Nanobody substitutions at the surface of MsrB

The target is bacterial peptide methionine sulfoxide reductase MsrB, an enzyme that repairs oxidized methionine. The site spans several strands, nearby loops and helical turns, and both ends of the chain.

Target sequence: MEKVIKSEQEWQEQLSPLAYQVTRKAATERAFTGEFWDHHATGIYHCVCCGTALFASDAKFDSGCGWPSYFRALNPANVRERADYTHGMTRTEILCNICDAHLGHVFPDGPPPTGLRYCINSAAMTFTPI

Starting nanobody: QVQLQESGGGLVQAGGSLRLSCTTSGRTSSVSTISWFRQAPGEEREFVGAINLRVGSTTYADSVKGRFTISRDNAKNTFYLQMNSLKTEDTAVYYCAALEMGPGGSGKGTFYWGQGTQVTVSS

The two are predicted to dock like this:
Amino acid sequence: MEKVIKSEQEWQEQLSPLAYQVTRKAATERAFTGEFWDHHATGIYHCVCCGTALFASDAKFDSGCGWPSYFRALNPANVRERADYTHGMTRTEILCNICDAHLGHVFPDGPPPTGLRYCINSAAMTFTPI
Amino acid sequence: QVQLQESGGGLVQAGGSLRLSCTTSGRTSSVSTISWFRQAPGEEREFVGAINLRVGSTTYADSVKGRFTISRDNAKNTFYLQMNSLKTEDTAVYYCAALEMGPGGSGKGTFYWGQGTQVTVSS
Repeated sequence: MEKVIKSEQEWQEQLSPLAYQVTRKAATERAFTGEFWDHHATGIYHCVCCGTALFASDAKFDSGCGWPSYFRALNPANVRERADYTHGMTRTEILCNICDAHLGHVFPDGPPPTGLRYCINSAAMTFTPI
Repeated sequence: QVQLQESGGGLVQAGGSLRLSCTTSGRTSSVSTISWFRQAPGEEREFVGAINLRVGSTTYADSVKGRFTISRDNAKNTFYLQMNSLKTEDTAVYYCAALEMGPGGSGKGTFYWGQGTQVTVSS
């Protein structure tokens, strides 16, 4: 699969400082501060870096964790999992599979039908209402 | 700004096939994604599928996977939605939409919509 590749300077010029730190340097936005943790409009969430459709509002749920949460991706092939051992934890990191943007993490404590909770930084996404 | 026009809608019997076209014009060099949506009478607009224009990867809603395919012509300004094995529940107005990613470090994009084309699937 071909990937979107840009220099760090190109990403910094395209992205807000927070979006750059989150997607390219794997920072996490503070809980309850992002644009989408309490957002309920109908639409599609795209990768802020490359525009790939990642999640839809029909999979979004209120997890109470302070970040937007989804019980599934639109297409499993558009996201990639990677083990994350940082901060003394074992977590599963979620990246955009097209441009390798860090998005957040997935946890096995979500609701039916998947039992999964994709916990995603708002700063990693652009929302398009439908 | 980018403009989009859908075409190719019509009446088709269940089990049949239909190909929709989405022609883009205007400033298209910064469009990152072309998406298809549909809206049935009395329903909310729903996602059908999308294509990333840099790498050609496609995404489909579960309801259409295996039946619908998005492709792009050689001139790169027309996108197709090939719809096979059509069902009566596929009856809807179909829209294409372009995501234009923003300049200047904001990371914001702009979404542009076409006017829609009617697809009616009879039993």

Every structure and binding effect here comes from computation rather than measurement. Residues are numbered sequentially along each chain, not by an antibody scheme. All substitutions are in the binder, and each mutant is built from and compared with the baseline, the best design so far.

1. Q: What consequence does T59D in CDR2 have for binding? A: Predicted binding becomes weaker. The threonine rests against target L74 and N75 and hydrogen-bonds to N78, whereas the mutant has no reliable pose. A carboxylate probably sits poorly beside the nonpolar leucine.

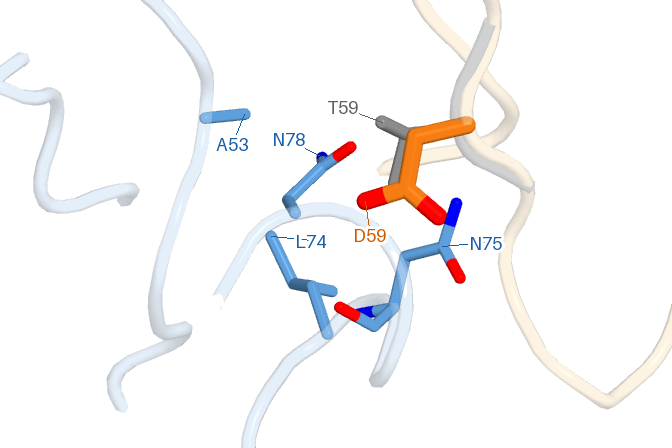
T59D overlaid on the baseline pose near target L74, N75 and N78, with the old side chain gray, the new one orange and target residues blue. Here and below, any dashes link polar atoms that lie close in one sampled model; the discussion ignores those that don't recur across predictions.

2. Q: If G107F is made in CDR3, is the result a stronger or weaker binder? A: Weaker, by prediction. The glycine backbone hydrogen-bonds to target T126, but the mutant cannot be placed confidently. The ring may be hard to accommodate, or the loop may need glycine's flexibility.

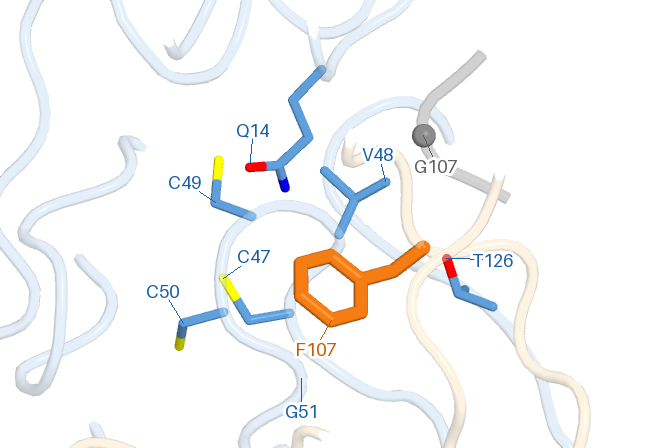
G107F overlaid on the baseline pose near target Q14, V48 and T126.

3. Q: For binding, is T33M in CDR1 with F111D in CDR3 an upgrade or a downgrade? A: A predicted downgrade. In the baseline, the threonine hydrogen-bonds to the backbone of target G51, and the phenylalanine lies against target T128. The mutant's placement is uncertain, and either substitution could be responsible.

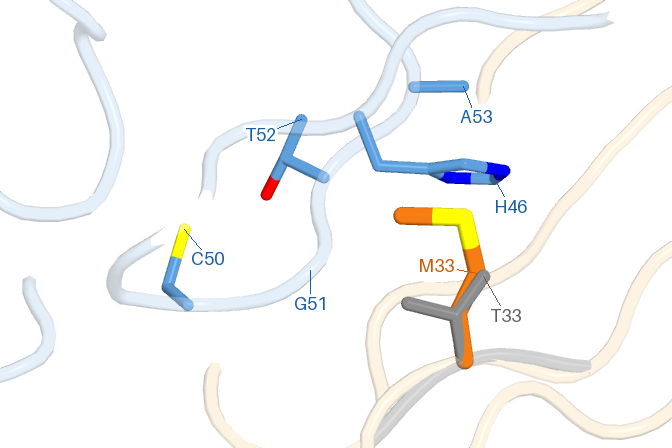
T33M overlaid on the baseline pose near target H46, C50 and G51.

4. Q: What do T59N and the CDR3 substitution G104A do to binding? A: They are expected to weaken it. No dependable pose emerges. Asparagine is neutral but lacks the threonine methyl group that may suit target L74. Binder G104 only grazes target E13, though alanine could also matter by restricting the loop.

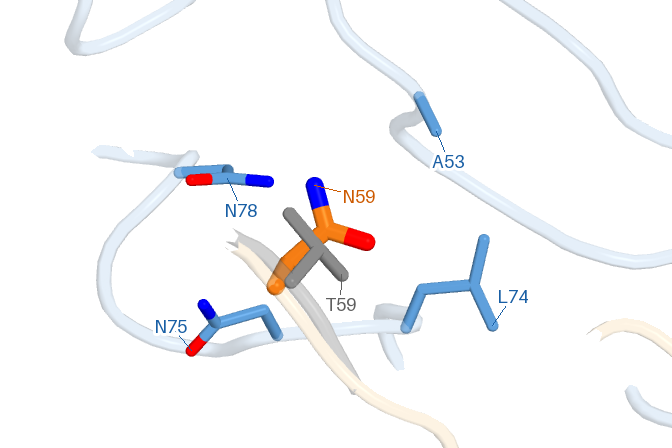
T59N overlaid on the baseline pose near target L74, N75 and N78.

5. Q: Would you call the CDR3 mutant M101L a stronger or weaker binder? A: Much stronger, as modelled, and it becomes the baseline. Methionine leans on target V48, while leucine settles against C50 and G51. The shorter, branched hydrophobe seems to fit this uncharged loop better.

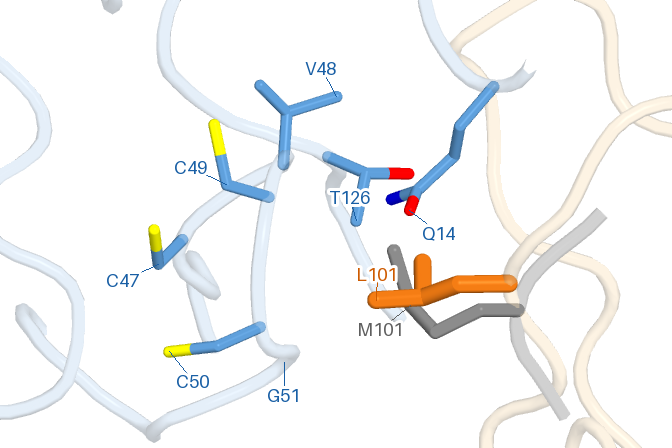
M101L beside target V48, C50 and G51.

6. Q: Is T33I an upgrade or a downgrade for binding? A: A large predicted downgrade. The mutant has no trustworthy pose. Isoleucine keeps threonine's branching but, like methionine earlier, has no hydroxyl to offer the backbone of target G51, which suggests that this hydrogen bond matters.

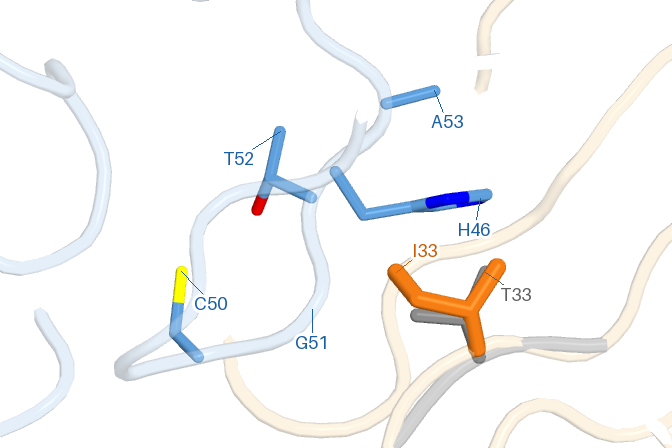
T33I overlaid on the baseline pose near target C50, G51 and T52.

7. Q: What consequence do V55I in CDR2 and K108R in CDR3 have? A: Computed binding becomes weaker. Isoleucine keeps valine's contacts with target E2, K3 and I98, and arginine keeps lysine's salt bridge to target E35. However, binder T33 loses its hydrogen bond to target G51, perhaps because a larger side chain nudges the interface.

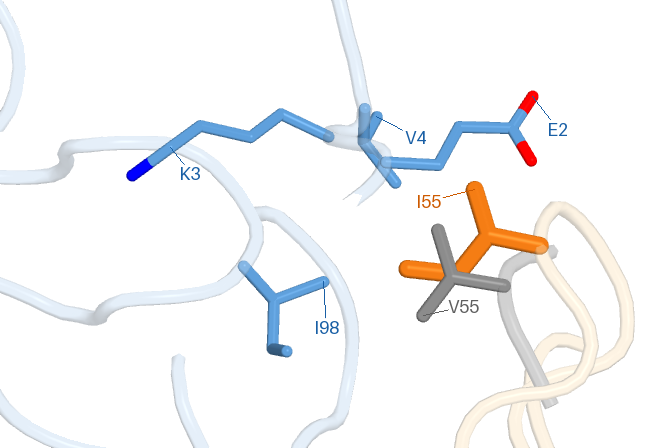
V55I among target E2, K3, V4 and I98.

8. Q: If L53V and R54N are made in CDR2, is the binder stronger or weaker? A: It is predicted to be far stronger, and both substitutions are carried forward. Position 53 has no lasting target contact before or after. The arginine touches target V4 but brings its positive charge near target K6, whereas neutral asparagine just brushes V4. Relief of repulsion is a plausible reason, although neither substitution is tested alone.

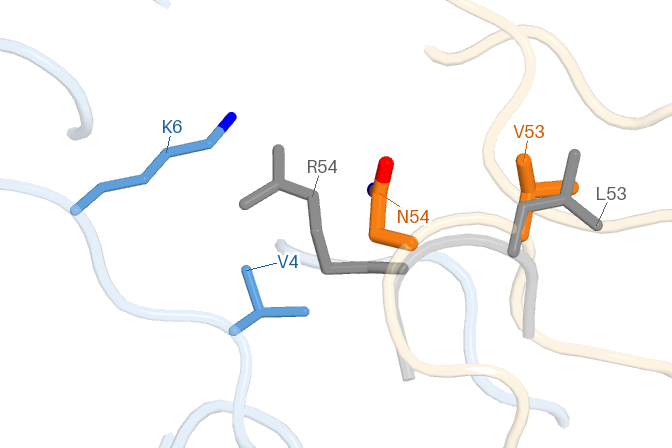
R54N and L53V with target V4 and K6.

9. Q: Is S35A in CDR1 with L99I in CDR3 an upgrade or a downgrade? A: A steep downgrade in predicted binding. The leucine sits against target H46, which the serine scarcely reaches, and the mutant cannot be positioned reliably. Moving the branch point may spoil the fit against the histidine ring, but losing the serine hydroxyl could also contribute.

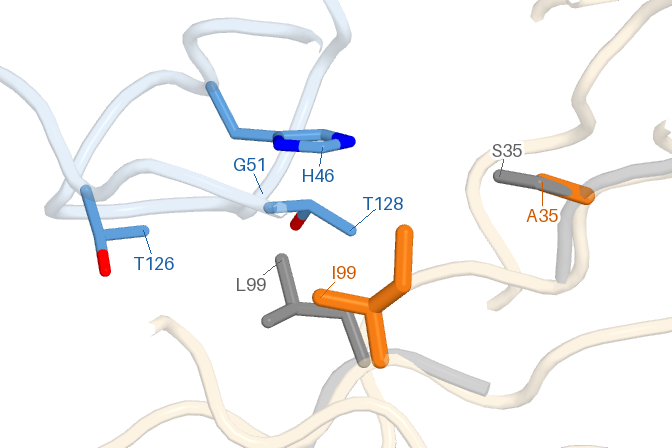
L99I and S35A overlaid on the baseline pose near target H46, G51 and T126.

10. Q: How does G107L with K108R affect binding? A: Modelled binding becomes much weaker. Both original residues touch the target only lightly in this baseline. Leucine meets target E35, F36 and A123 and makes backbone hydrogen bonds to T126 and F127. Arginine forms a salt bridge with target E35 and a hydrogen bond with H39, and binder G104 and S106 gain backbone hydrogen bonds too. These added contacts do not explain the loss, though both mutants that replace G107 fare worse.

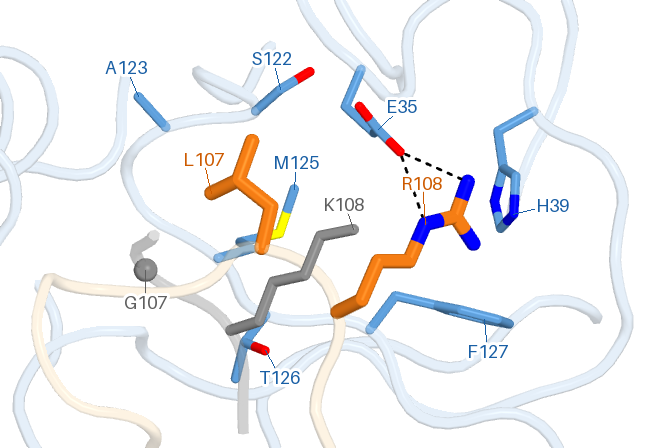
G107L and K108R near target E35, H39, T126 and F127, with the baseline overlaid on the new pose.

11. Q: Would S57Y in CDR2 with F111S give a stronger or weaker binder? A: Stronger, by computation, and this becomes the baseline. Binder S57 only skims target I98, while tyrosine spreads across M1, N78 and I98 and hydrogen-bonds to N78. Position 111 trades packing for a hydrogen bond with target T128, and binder G104 gains a backbone hydrogen bond with target E13. Together, these gains apparently outweigh lost contacts from binder V55 to target K3 and from binder T58 and T59 to target N75.

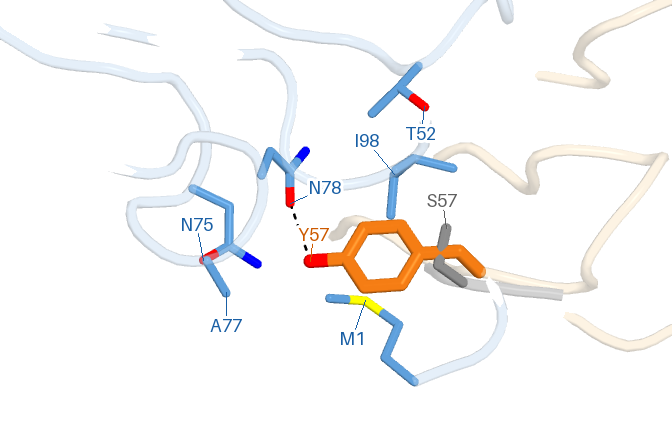
S57Y among target M1, N75, N78 and I98.

12. Q: For binding, is L101D an upgrade or a downgrade? A: A large downgrade is predicted. Leucine rests on target C50, but the mutant adopts a different pose, with aspartate against target C65 and W67 and salt-bridged to R117. The original patch, which accommodates methionine and leucine, probably disfavors a charge.

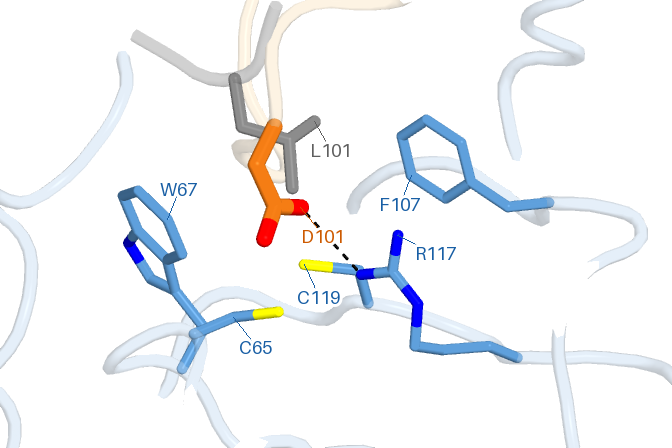
L101D near target C65, W67 and R117, with the baseline overlaid on the new pose.

13. Q: What consequence does S32P in CDR1 have alongside K108R? A: Predicted binding becomes far weaker. Proline presses on target C50 and G51, which serine hardly touches, and the salt bridge to target E35 persists. Yet binder N52 loses its hydrogen bond to target T52. Rigid proline may disturb the neighboring loop, though arginine may share the blame.

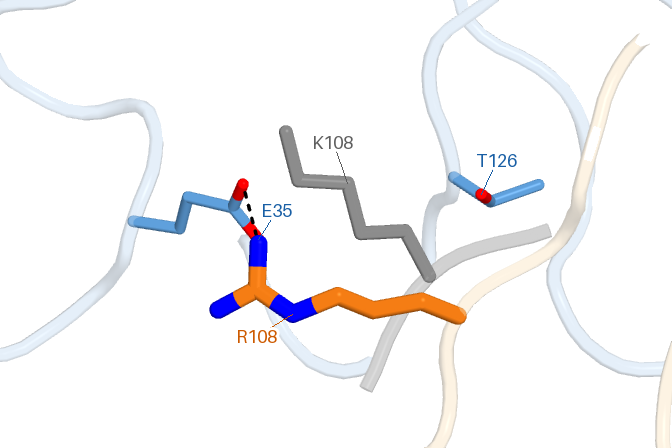
K108R beside target E35 and T126.

14. Q: If Y57T and K108R are made, is the binder stronger or weaker? A: Much weaker, as modelled. Threonine keeps the contact with target I98 but loses M1 and N78, while arginine still pairs with target E35. Binder V55 and L101 regain contact with target K3 and G51, respectively. Losing tyrosine's reach is a likely cost, though it cannot be separated from the arginine's effect.

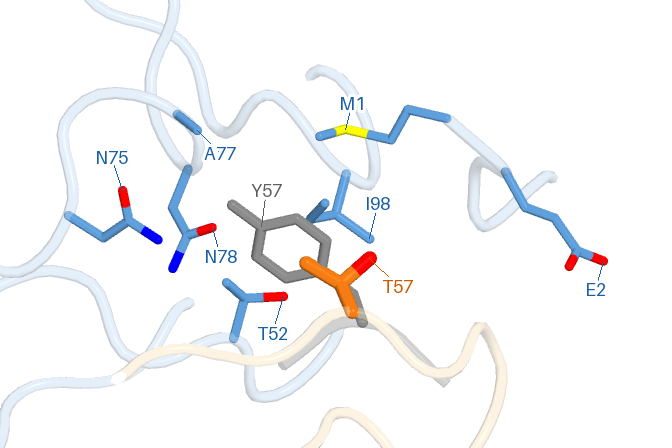
Y57T among target M1, N78 and I98.

15. Q: Is G105K in CDR3 an upgrade or a downgrade? A: Neither; it is a sideways move in predicted binding, and the baseline stays. Glycine lightly touches target Q14, L15 and S16, and lysine finds no steady partner, so there seems little to gain or lose.

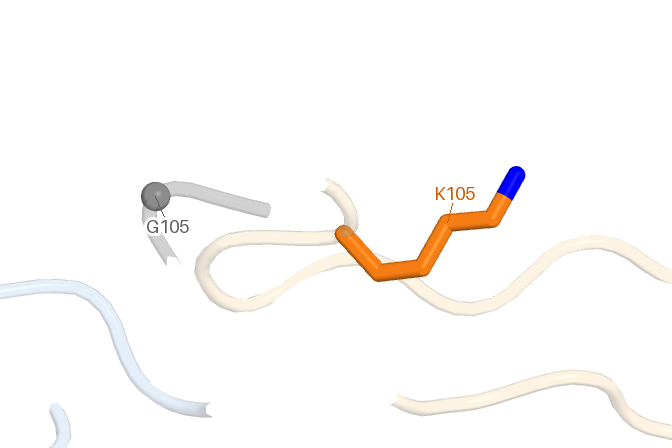
G105K with the baseline overlaid on the new pose and no target residue close enough to draw.

The best design carries L53V, R54N, S57Y, M101L and F111S. It has a confidently modelled interface and is predicted to bind far better than the start.

Final sequence: QVQLQESGGGLVQAGGSLRLSCTTSGRTSSVSTISWFRQAPGEEREFVGAINVNVGYTTYADSVKGRFTISRDNAKNTFYLQMNSLKTEDTAVYYCAALELGPGGSGKGTSYWGQGTQVTVSS

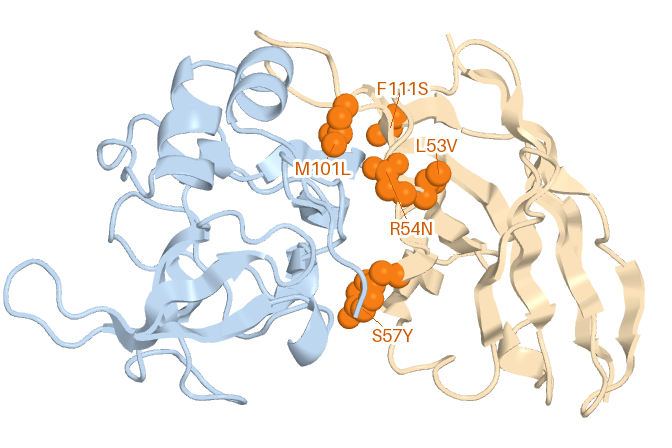
The final complex, with the target pale blue, the binder pale orange and side chains that differ from the start as orange spheres.

What does MsrB want from a binder? Around the target segment from H46 to T52, the predictions favor small hydrogen-bonding side chains at binder T33 and N52, with leucines at 99 and 101. They favor binder Y57 and T59, which combine packing with hydrogen bonds to target N78, and probably a neutral residue at binder position 54, near target K6.

In the favored CDR3, the backbone of G104 bonds to target E13 and Q14, and that of binder G109 to target T126. Binder K108 pairs with target E35, and binder S111 with target T128. The framework aromatics F37, F47 and W113 cover the hydrophobic target residues I44, L74 and I130.

The predictions disfavor aspartate at binder positions 59 and 101, nonpolar replacements at 33 and bulk at 107. Every mutant containing K108R also fares worse, although that substitution is never tested alone.